# Editing a minibinder against a Chryseobacterium-group GTP-binding protein

Our target is a GTP-binding protein from the Chryseobacterium group.

Target sequence: MNIEQLKKQLDEKQLRHKELFDFLYFKQLPQDEYDKFNKENIHLFEEYRKLSEEIRALKLELMTPEEKLEYYRQKELAKEKYKNS

Starting binder: NQLEQVPRVKPSPRQKVLISNIGKDYDVPPDGLEEILSAIHAYKIPVEEIKAGDEEKLSKDAKLIVDVLQKEYILDFEEALHVIIKLMNVLLQ

Modelled complex:
Amino acid sequence: MNIEQLKKQLDEKQLRHKELFDFLYFKQLPQDEYDKFNKENIHLFEEYRKLSEEIRALKLELMTPEEKLEYYRQKELAKEKYKNS
Amino acid sequence: NQLEQVPRVKPSPRQKVLISNIGKDYDVPPDGLEEILSAIHAYKIPVEEIKAGDEEKLSKDAKLIVDVLQKEYILDFEEALHVIIKLMNVLLQ
């Protein structure tokens, strides 16, 4: 798949991901309503998480090998901050 | 980072599960998200400021939190705002 096709897929998934984010997270609920809301929308939360994973994979696919190595290096440094805690 | 000086909140077991799931979604260590959660709580950041999403109009405290998320945890601006909103919702649960 070429770069332009990857960017188009990323844009389409980001659009749906934003729609789900706005519905699922943007409005804060009364404290006693979260359990019911989360149960009623479990399939939308699952779709949101799957899109999050796919978007991350596409963003990594669009990186150069050098950018990808730097991304992973920085992520590992963040994790090492807490290894001895 | 300057957030290390902030008094830590103690998340409930339910809140820890929610934080762990956010960490998996963004590849951020849960301890780092607890640091961010504590800063959100201590600084009393208004949710409406984060919802507006205007980087230039964010308060100093909100900019500090976004900066840590971007530089230490390698999130872009939109991801940082989404993490903050999700953590604000965790504080309510």
């Amino acid at each position: 798949m070429n770069i332009e096709q990857l960017k188009k897929q990323l844009d389409e998934k980001q659009l749906r991901h934003k729609e789900l984010f706005d519905f699922l997270y943007f409005k804060q609920l009364p404290q006693d309503e979260y359990d019911k809301f989360n149960k009623e929308n479990i399939h939308l939360f699952e779709e949101y998480r799957k899109l999050s994973e796919e978007i991350r994979a596409l963003k990594l696919e669009l990186m150069t090998p050098e950018e990808k190595l730097e991304y992973y290096r920085q992520k590992e440094l963040a994790k090492e901050k807490y290894k001895n805690s | 980072n300057q957030l290390e000086q902030v008094p830590r909140v103690k998340p409930s077991p339910r809140q820890k599960v929610l934080i762990s799931n956010i960490g998996k979604d963004y590849d951020v260590p849960p301890d780092g998200l607890e640091e961010i959660l504590s800063a959100i709580h201590a600084y009393k950041i208004p949710v409406e400021e984060i919802k507006a999403g205007d980087e230039e109009k964010l308060s100093k405290d909100a900019k500090l939190i976004v900066d840590v998320l971007q530089k230490e945890y390698i999130l872009d601006f939109e991801e940082a705002l989404h993490v903050i909103i999700k953590l604000m919702n965790v504080l309510l649960q």

All structures and binding outcomes here are computed predictions, not laboratory measurements.

## I74W

We begin with I74W, which is predicted to stabilize the complex. In this binder loop, isoleucine rests against target Tyr71, Gln74 and Lys75. Tryptophan keeps the first two and trades Lys75 for Glu70, so its flat ring may fit this helical surface better. This variant becomes our working design.

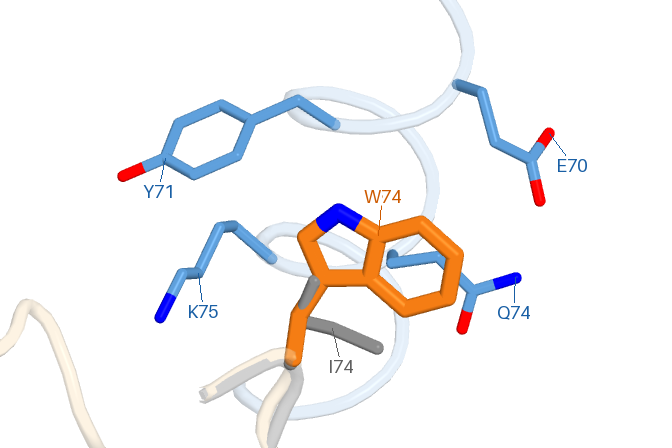
I74W beside target Glu70, Tyr71, Gln74 and Lys75, with the old side chain gray, the new one orange and target residues blue. Here and below, any dashes link polar atoms that lie close in one sampled model; only those that persist from model to model count as bonds in the text.

## D25W+D31L

Next, D25W+D31L is predicted to destabilize the complex, so we drop it. Tryptophan in helix 1 still touches target Arg49 but cannot replace Asp25's salt bridge, while position 31 stays against target Tyr82. The lost charge pair is a plausible cause, though neither edit is isolated.

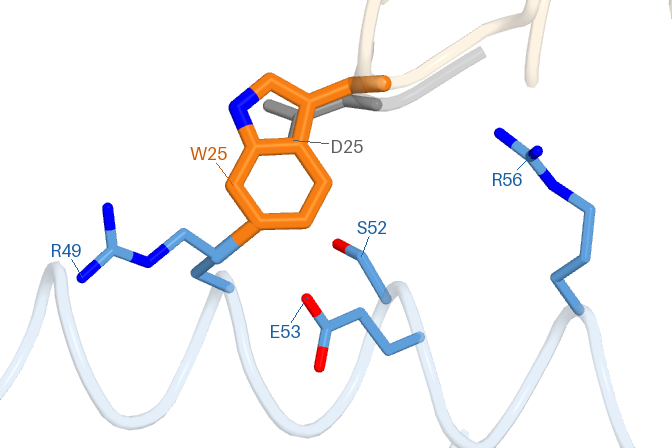
D25W with target Arg49, Ser52, Glu53 and Arg56.

## R14E

R14E alone is predicted to destabilize the complex greatly. Arg14, in helix 1, forms a salt bridge with target Asp35, whereas glutamate finds no lasting partner. That acidic site apparently prefers a positive charge opposite it, and we keep arginine.

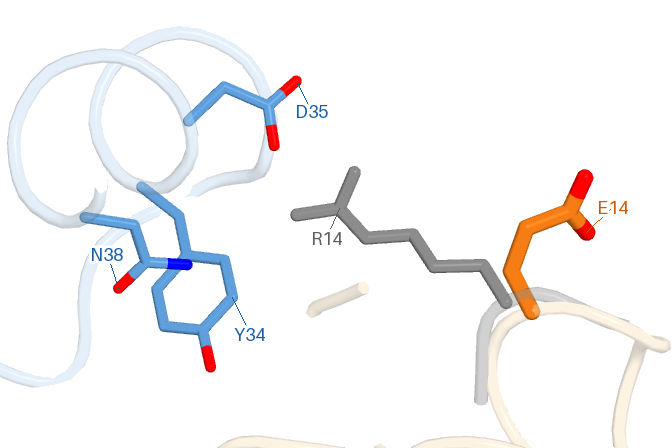
R14E with target Tyr34, Asp35 and Asn38.

## D31G+Y73F

Together, D31G+Y73F are predicted to stabilize the complex. Glycine in helix 2 largely withdraws from target Tyr82. Phenylalanine in helix 4 loses a hydrogen bond to that tyrosine but still lies against it and target Ala78.

Now notice binder Glu35: it leaves target Lys81 and hydrogen-bonds to Tyr82. Trimming two side chains may make room for this, although we cannot divide the credit. Both edits join Trp74 in the working design.

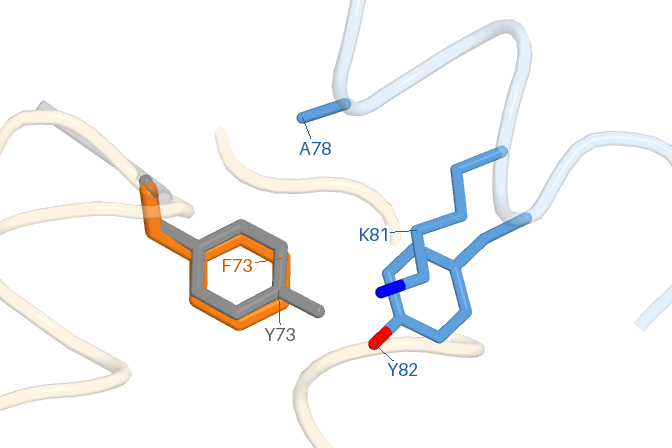
Y73F with target Ala78, Lys81 and Tyr82.

## W74N

W74N leaves predicted stability about the same. Asparagine only grazes target Tyr71 and Lys75, where tryptophan covers Glu70, Tyr71 and Gln74. The contacts do not explain this tolerance, which warns us against crediting bulk alone for the earlier gain. Trp74 stays.

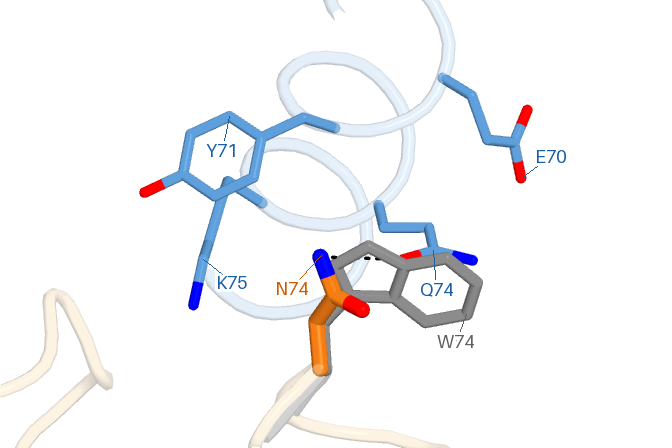
W74N with target Glu70, Tyr71, Gln74 and Lys75.

## D25I+K51L

D25I+K51L is predicted to destabilize the complex severely. Ile25 gives up the salt bridge to target Arg49, and Leu51, in helix 3, loses hydrogen bonds to the target's Phe26 backbone and Gln28. Hydrocarbon side chains cannot supply these polar links, and either loss could matter. We keep neither edit.

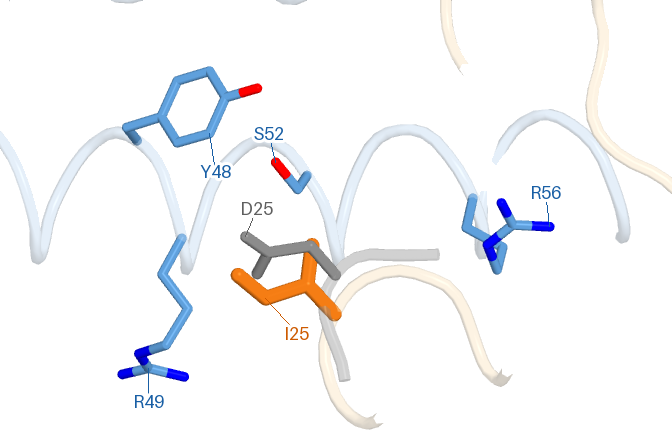
D25I with target Tyr48, Arg49, Ser52 and Arg56.

## H82M+N89L

For H82M+N89L, a large destabilization is predicted, and we set the variant aside. Both edits sit in helix 5. Met82 keeps target Phe21 and adds His17 and Lys18, but Leu89 forfeits asparagine's hydrogen bonds to the target's Tyr25 backbone and Gln28. Binder Arg14 also loses its salt bridge, so the polar losses may outweigh the added contact.

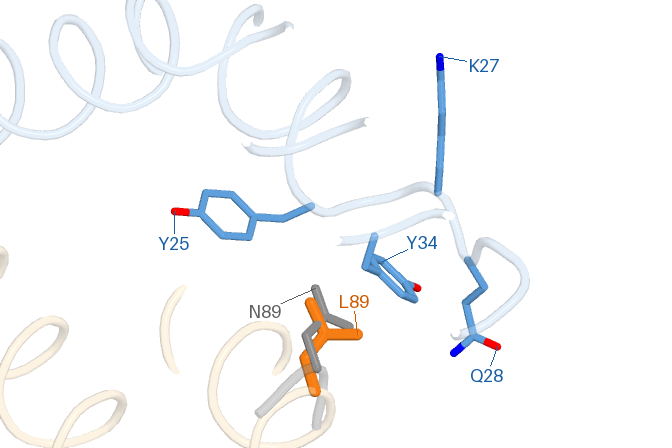
N89L with target Tyr25, Lys27, Gln28 and Tyr34.

## G31K+H82E

Predicted stability hardly moves with G31K+H82E. Lys31 reaches target Tyr82 and Ser85 more fully than glycine does, and binder Glu82, like histidine, leans on target Phe21. The extra contact brings no evident net benefit, so the working design stands.

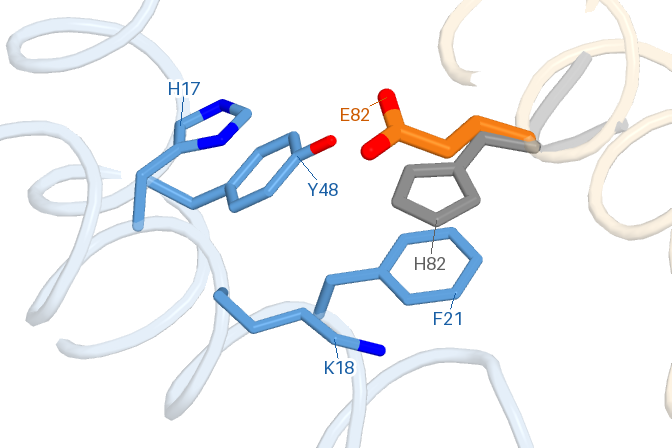
H82E with target His17, Lys18, Phe21 and Tyr48.

## P29Q+K86Y

The variant P29Q+K86Y is predicted to destabilize the complex, and we leave it behind. In its loop, Gln29 keeps proline's contacts with target Ala78, Lys79 and Tyr82. In helix 5, Tyr86 retains target Tyr25 but loses Phe21 and lysine's hydrogen bond to Tyr48. Those losses, or a floppier loop without proline, could account for the result.

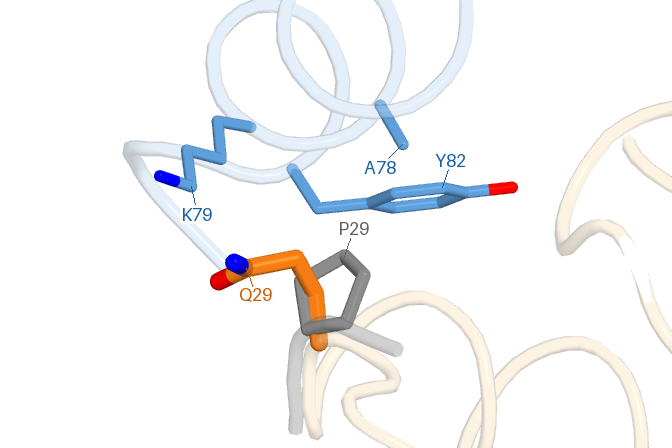
P29Q with target Ala78, Lys79 and Tyr82.

## N1Q+H82E

N1Q+H82E is predicted to be roughly neutral. The binder's first residue goes from brushing target Lys81 and Tyr82 to having no regular partner, while binder Glu82 again meets target Phe21. Histidine seems dispensable there, but neither edit is carried forward.

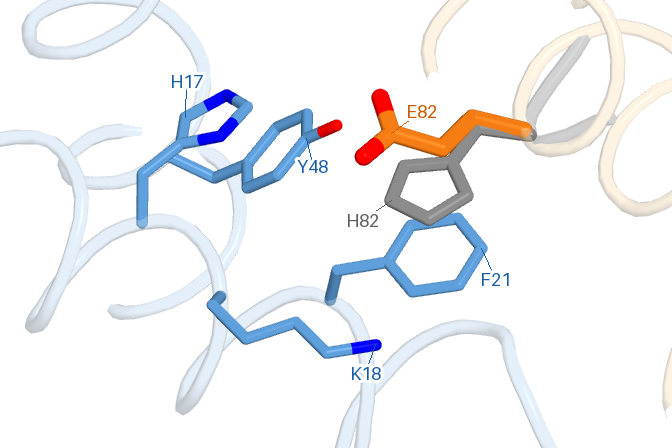
H82E near target His17, Lys18, Phe21 and Tyr48.

## H82Y+K86R

With H82Y+K86R, we see essentially no change in predicted stability. Binder Tyr82 still meets target Phe21. Arg86 keeps target Phe21 and Tyr25, and its hydrogen bond goes to Tyr25 instead of Tyr48. Another long, positive side chain seems able to serve among these aromatic rings. The working design is unchanged.

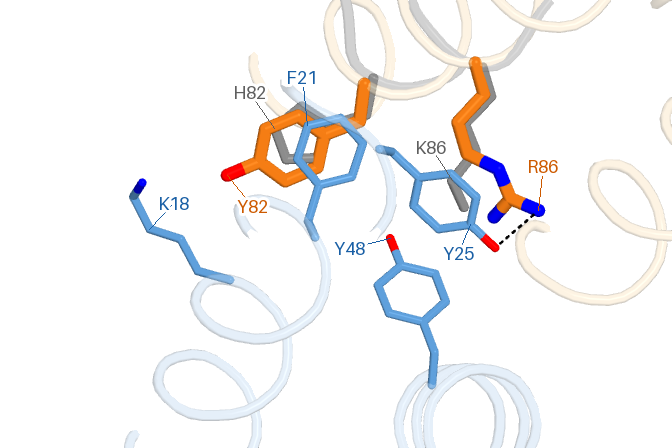
H82Y+K86R with target Lys18, Phe21, Tyr25 and Tyr48.

## N1R

N1R is predicted to have little effect, and we do not adopt it. Arginine loses asparagine's faint contact with target Lys81 and Tyr82, and binder Glu4 loses its salt bridge to Lys81. This terminal loop probably contributes little.

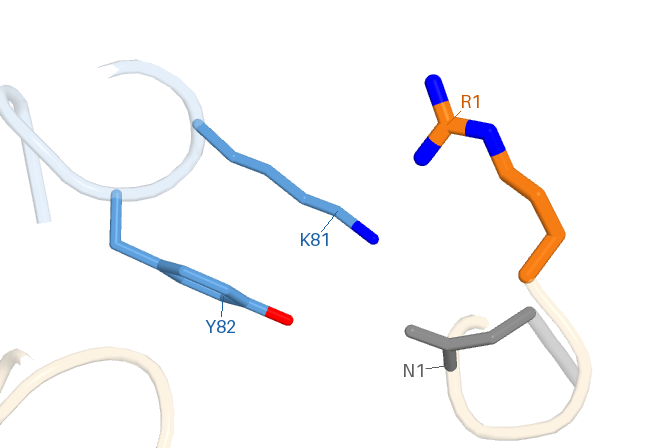
N1R with target Lys81 and Tyr82.

## G32N

By itself, G32N is predicted to destabilize the complex sharply. Glycine in helix 2 only skims target Tyr82, whereas asparagine presses against it. Nearby, binder Tyr26, Asp27 and Pro29 lose links to target Lys75, Lys79 and Ala78, respectively. Perhaps there is no room for a side chain here without shifting the preceding loop. We keep glycine.

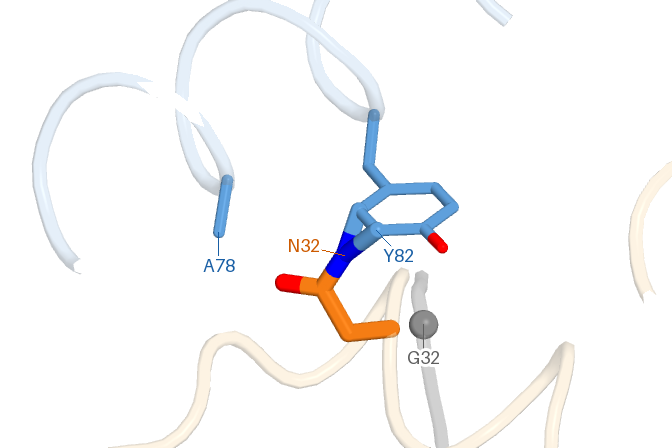
G32N with target Ala78 and Tyr82.

## I40V+W74A

Now take I40V+W74A, which is predicted to destabilize the complex. Position 40, in helix 2, has no lasting target contact either way. Ala74 touches the same target residues as the original isoleucine, giving up Glu70. Less surface coverage may be responsible, but asparagine is tolerated there, and valine could disturb the binder's own packing. Neither edit stays.

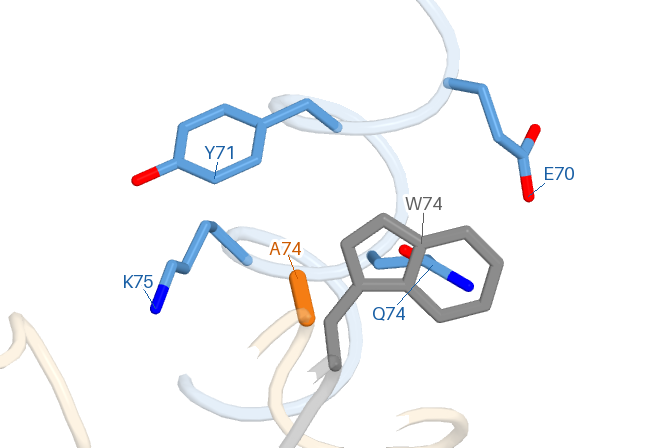
W74A with target Glu70, Tyr71, Gln74 and Lys75.

## K51A

K51A is predicted to destabilize the complex. Alanine still touches target Phe26 but cannot hydrogen-bond to its backbone or to Gln28. With the edit isolated, we have better grounds to infer that lysine's polar tip matters, and Lys51 remains.

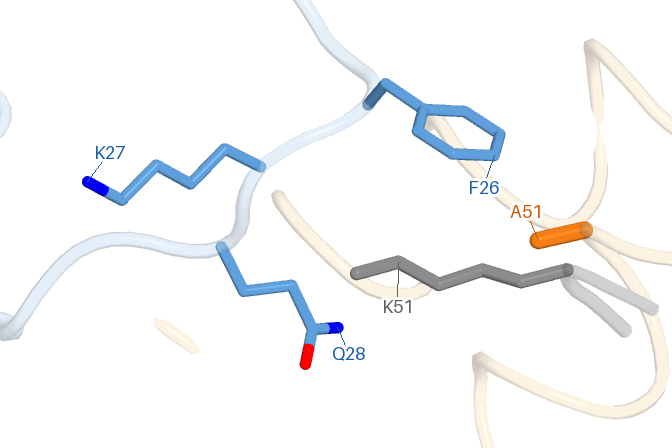
K51A with target Phe26, Lys27 and Gln28.

## E72W

For E72W, the prediction is a strongly destabilized complex. Tryptophan in helix 4 exchanges a salt bridge with target Lys81 for packing against Lys81 and Tyr82 and a backbone hydrogen bond to Gln74. Meanwhile, the binder's C-terminal end loses contacts with target Tyr34 and Asn38, suggesting that the bulky ring shifts the whole binder. Glu72 stays.

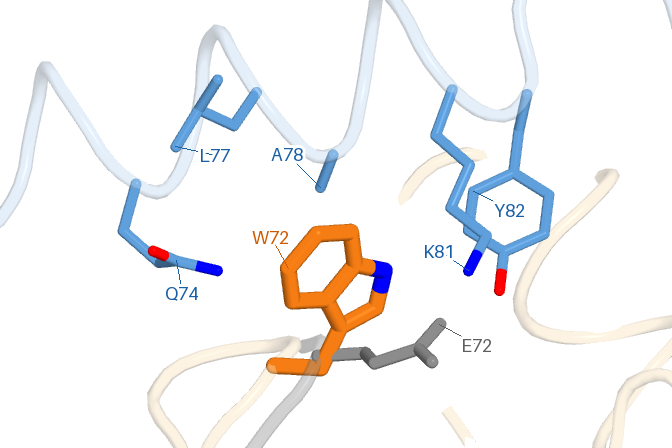
E72W with target Gln74, Leu77, Ala78, Lys81 and Tyr82.

## D27N+L92F

D27N+L92F is predicted to destabilize the complex, so we discard it. In the loop, neutral Asn27 keeps target Lys75 but loses the salt bridge to Lys79, the hydrogen bond to Tyr71 and contact with Arg56. Phe92, in helix 5, meets target Gln28 and Tyr34 just as leucine does. The lost charge is a plausible cause, though the edits are not separated.

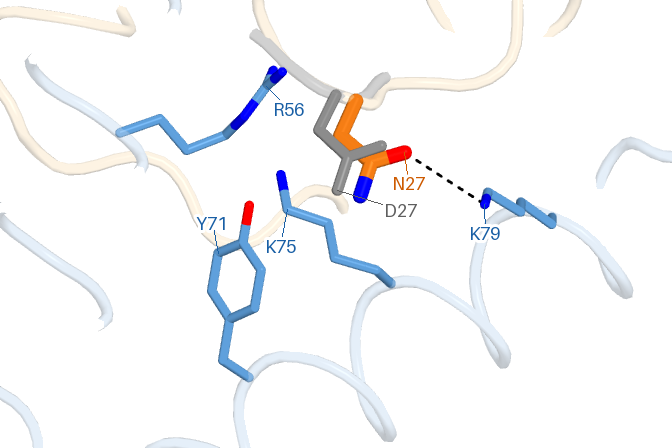
D27N with target Arg56, Tyr71, Lys75 and Lys79.

## Y26D+Q93Y

Predicted stability holds about level with Y26D+Q93Y. Asp26, in helix 1, loses a backbone hydrogen bond to target Lys75, and terminal Tyr93 keeps target Tyr34 but loses the hydrogen bond to Asn38. A new salt bridge from binder Asp27 to target Lys75 may compensate. We carry neither edit forward.

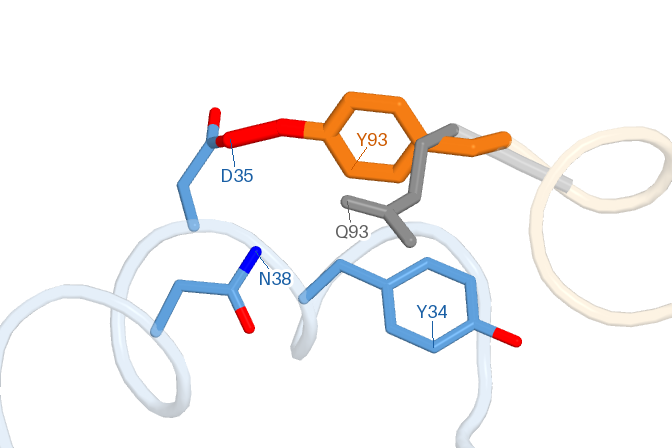
Q93Y with target Tyr34, Asp35 and Asn38.

## D76A+K86R

D76A+K86R is predicted to leave the complex about as stable as before. Loop residue Asp76 scarcely reaches target Lys59, so alanine probably gives up little. Arg86 again hydrogen-bonds to target Tyr25 in place of Tyr48. The working design stands.

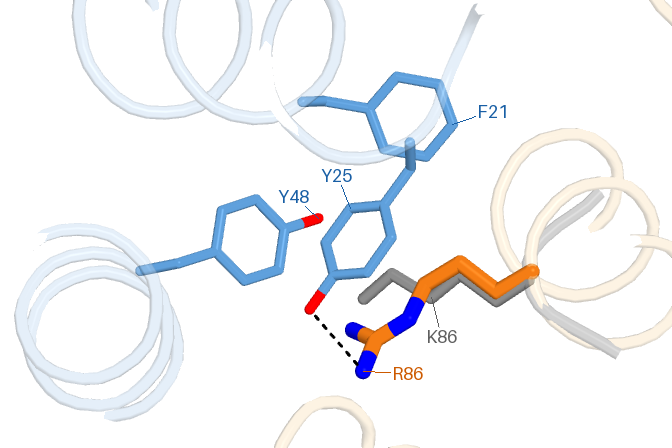
K86R with target Phe21, Tyr25 and Tyr48.

## D31G+Y73F+I74W

The best design in the series carries D31G+Y73F+I74W. Its interface is confidently modelled, and it is predicted to form a far more stable complex than the starting binder.

Final sequence: NQLEQVPRVKPSPRQKVLISNIGKDYDVPPGGLEEILSAIHAYKIPVEEIKAGDEEKLSKDAKLIVDVLQKEFWLDFEEALHVIIKLMNVLLQ

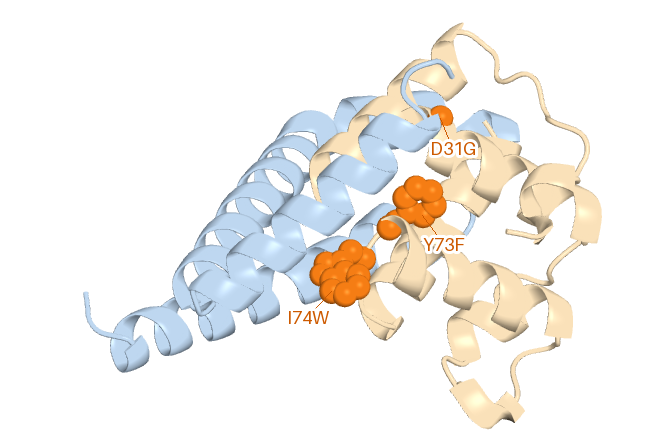
The whole final complex, with the target pale blue, the binder pale orange and the side chains that differ from the start as orange spheres.

So what does this target want? The predictions favor matched charges: binder Arg14 opposite target Asp35, and binder Asp25, Asp27 and Glu72 opposite target Arg49, Lys79 and Lys81, respectively. They also favor hydrogen bonds from binder Lys51 and Asn89 to the target's Tyr25 to Gln28 stretch, and lysine or arginine at binder position 86.

For shape, they favor binder Phe73 against target Ala78 and Tyr82, with binder Pro29 and Gly32 nearby. Tryptophan suits position 74, although asparagine does about as well, and glycine or lysine can serve at 31. Binder positions 1, 26, 76, 82 and 93 appear tolerant.

The predictions argue against reversing the charge at 14, crowding position 32, or trading the binder's main salt bridges and hydrogen bonds for hydrophobic bulk.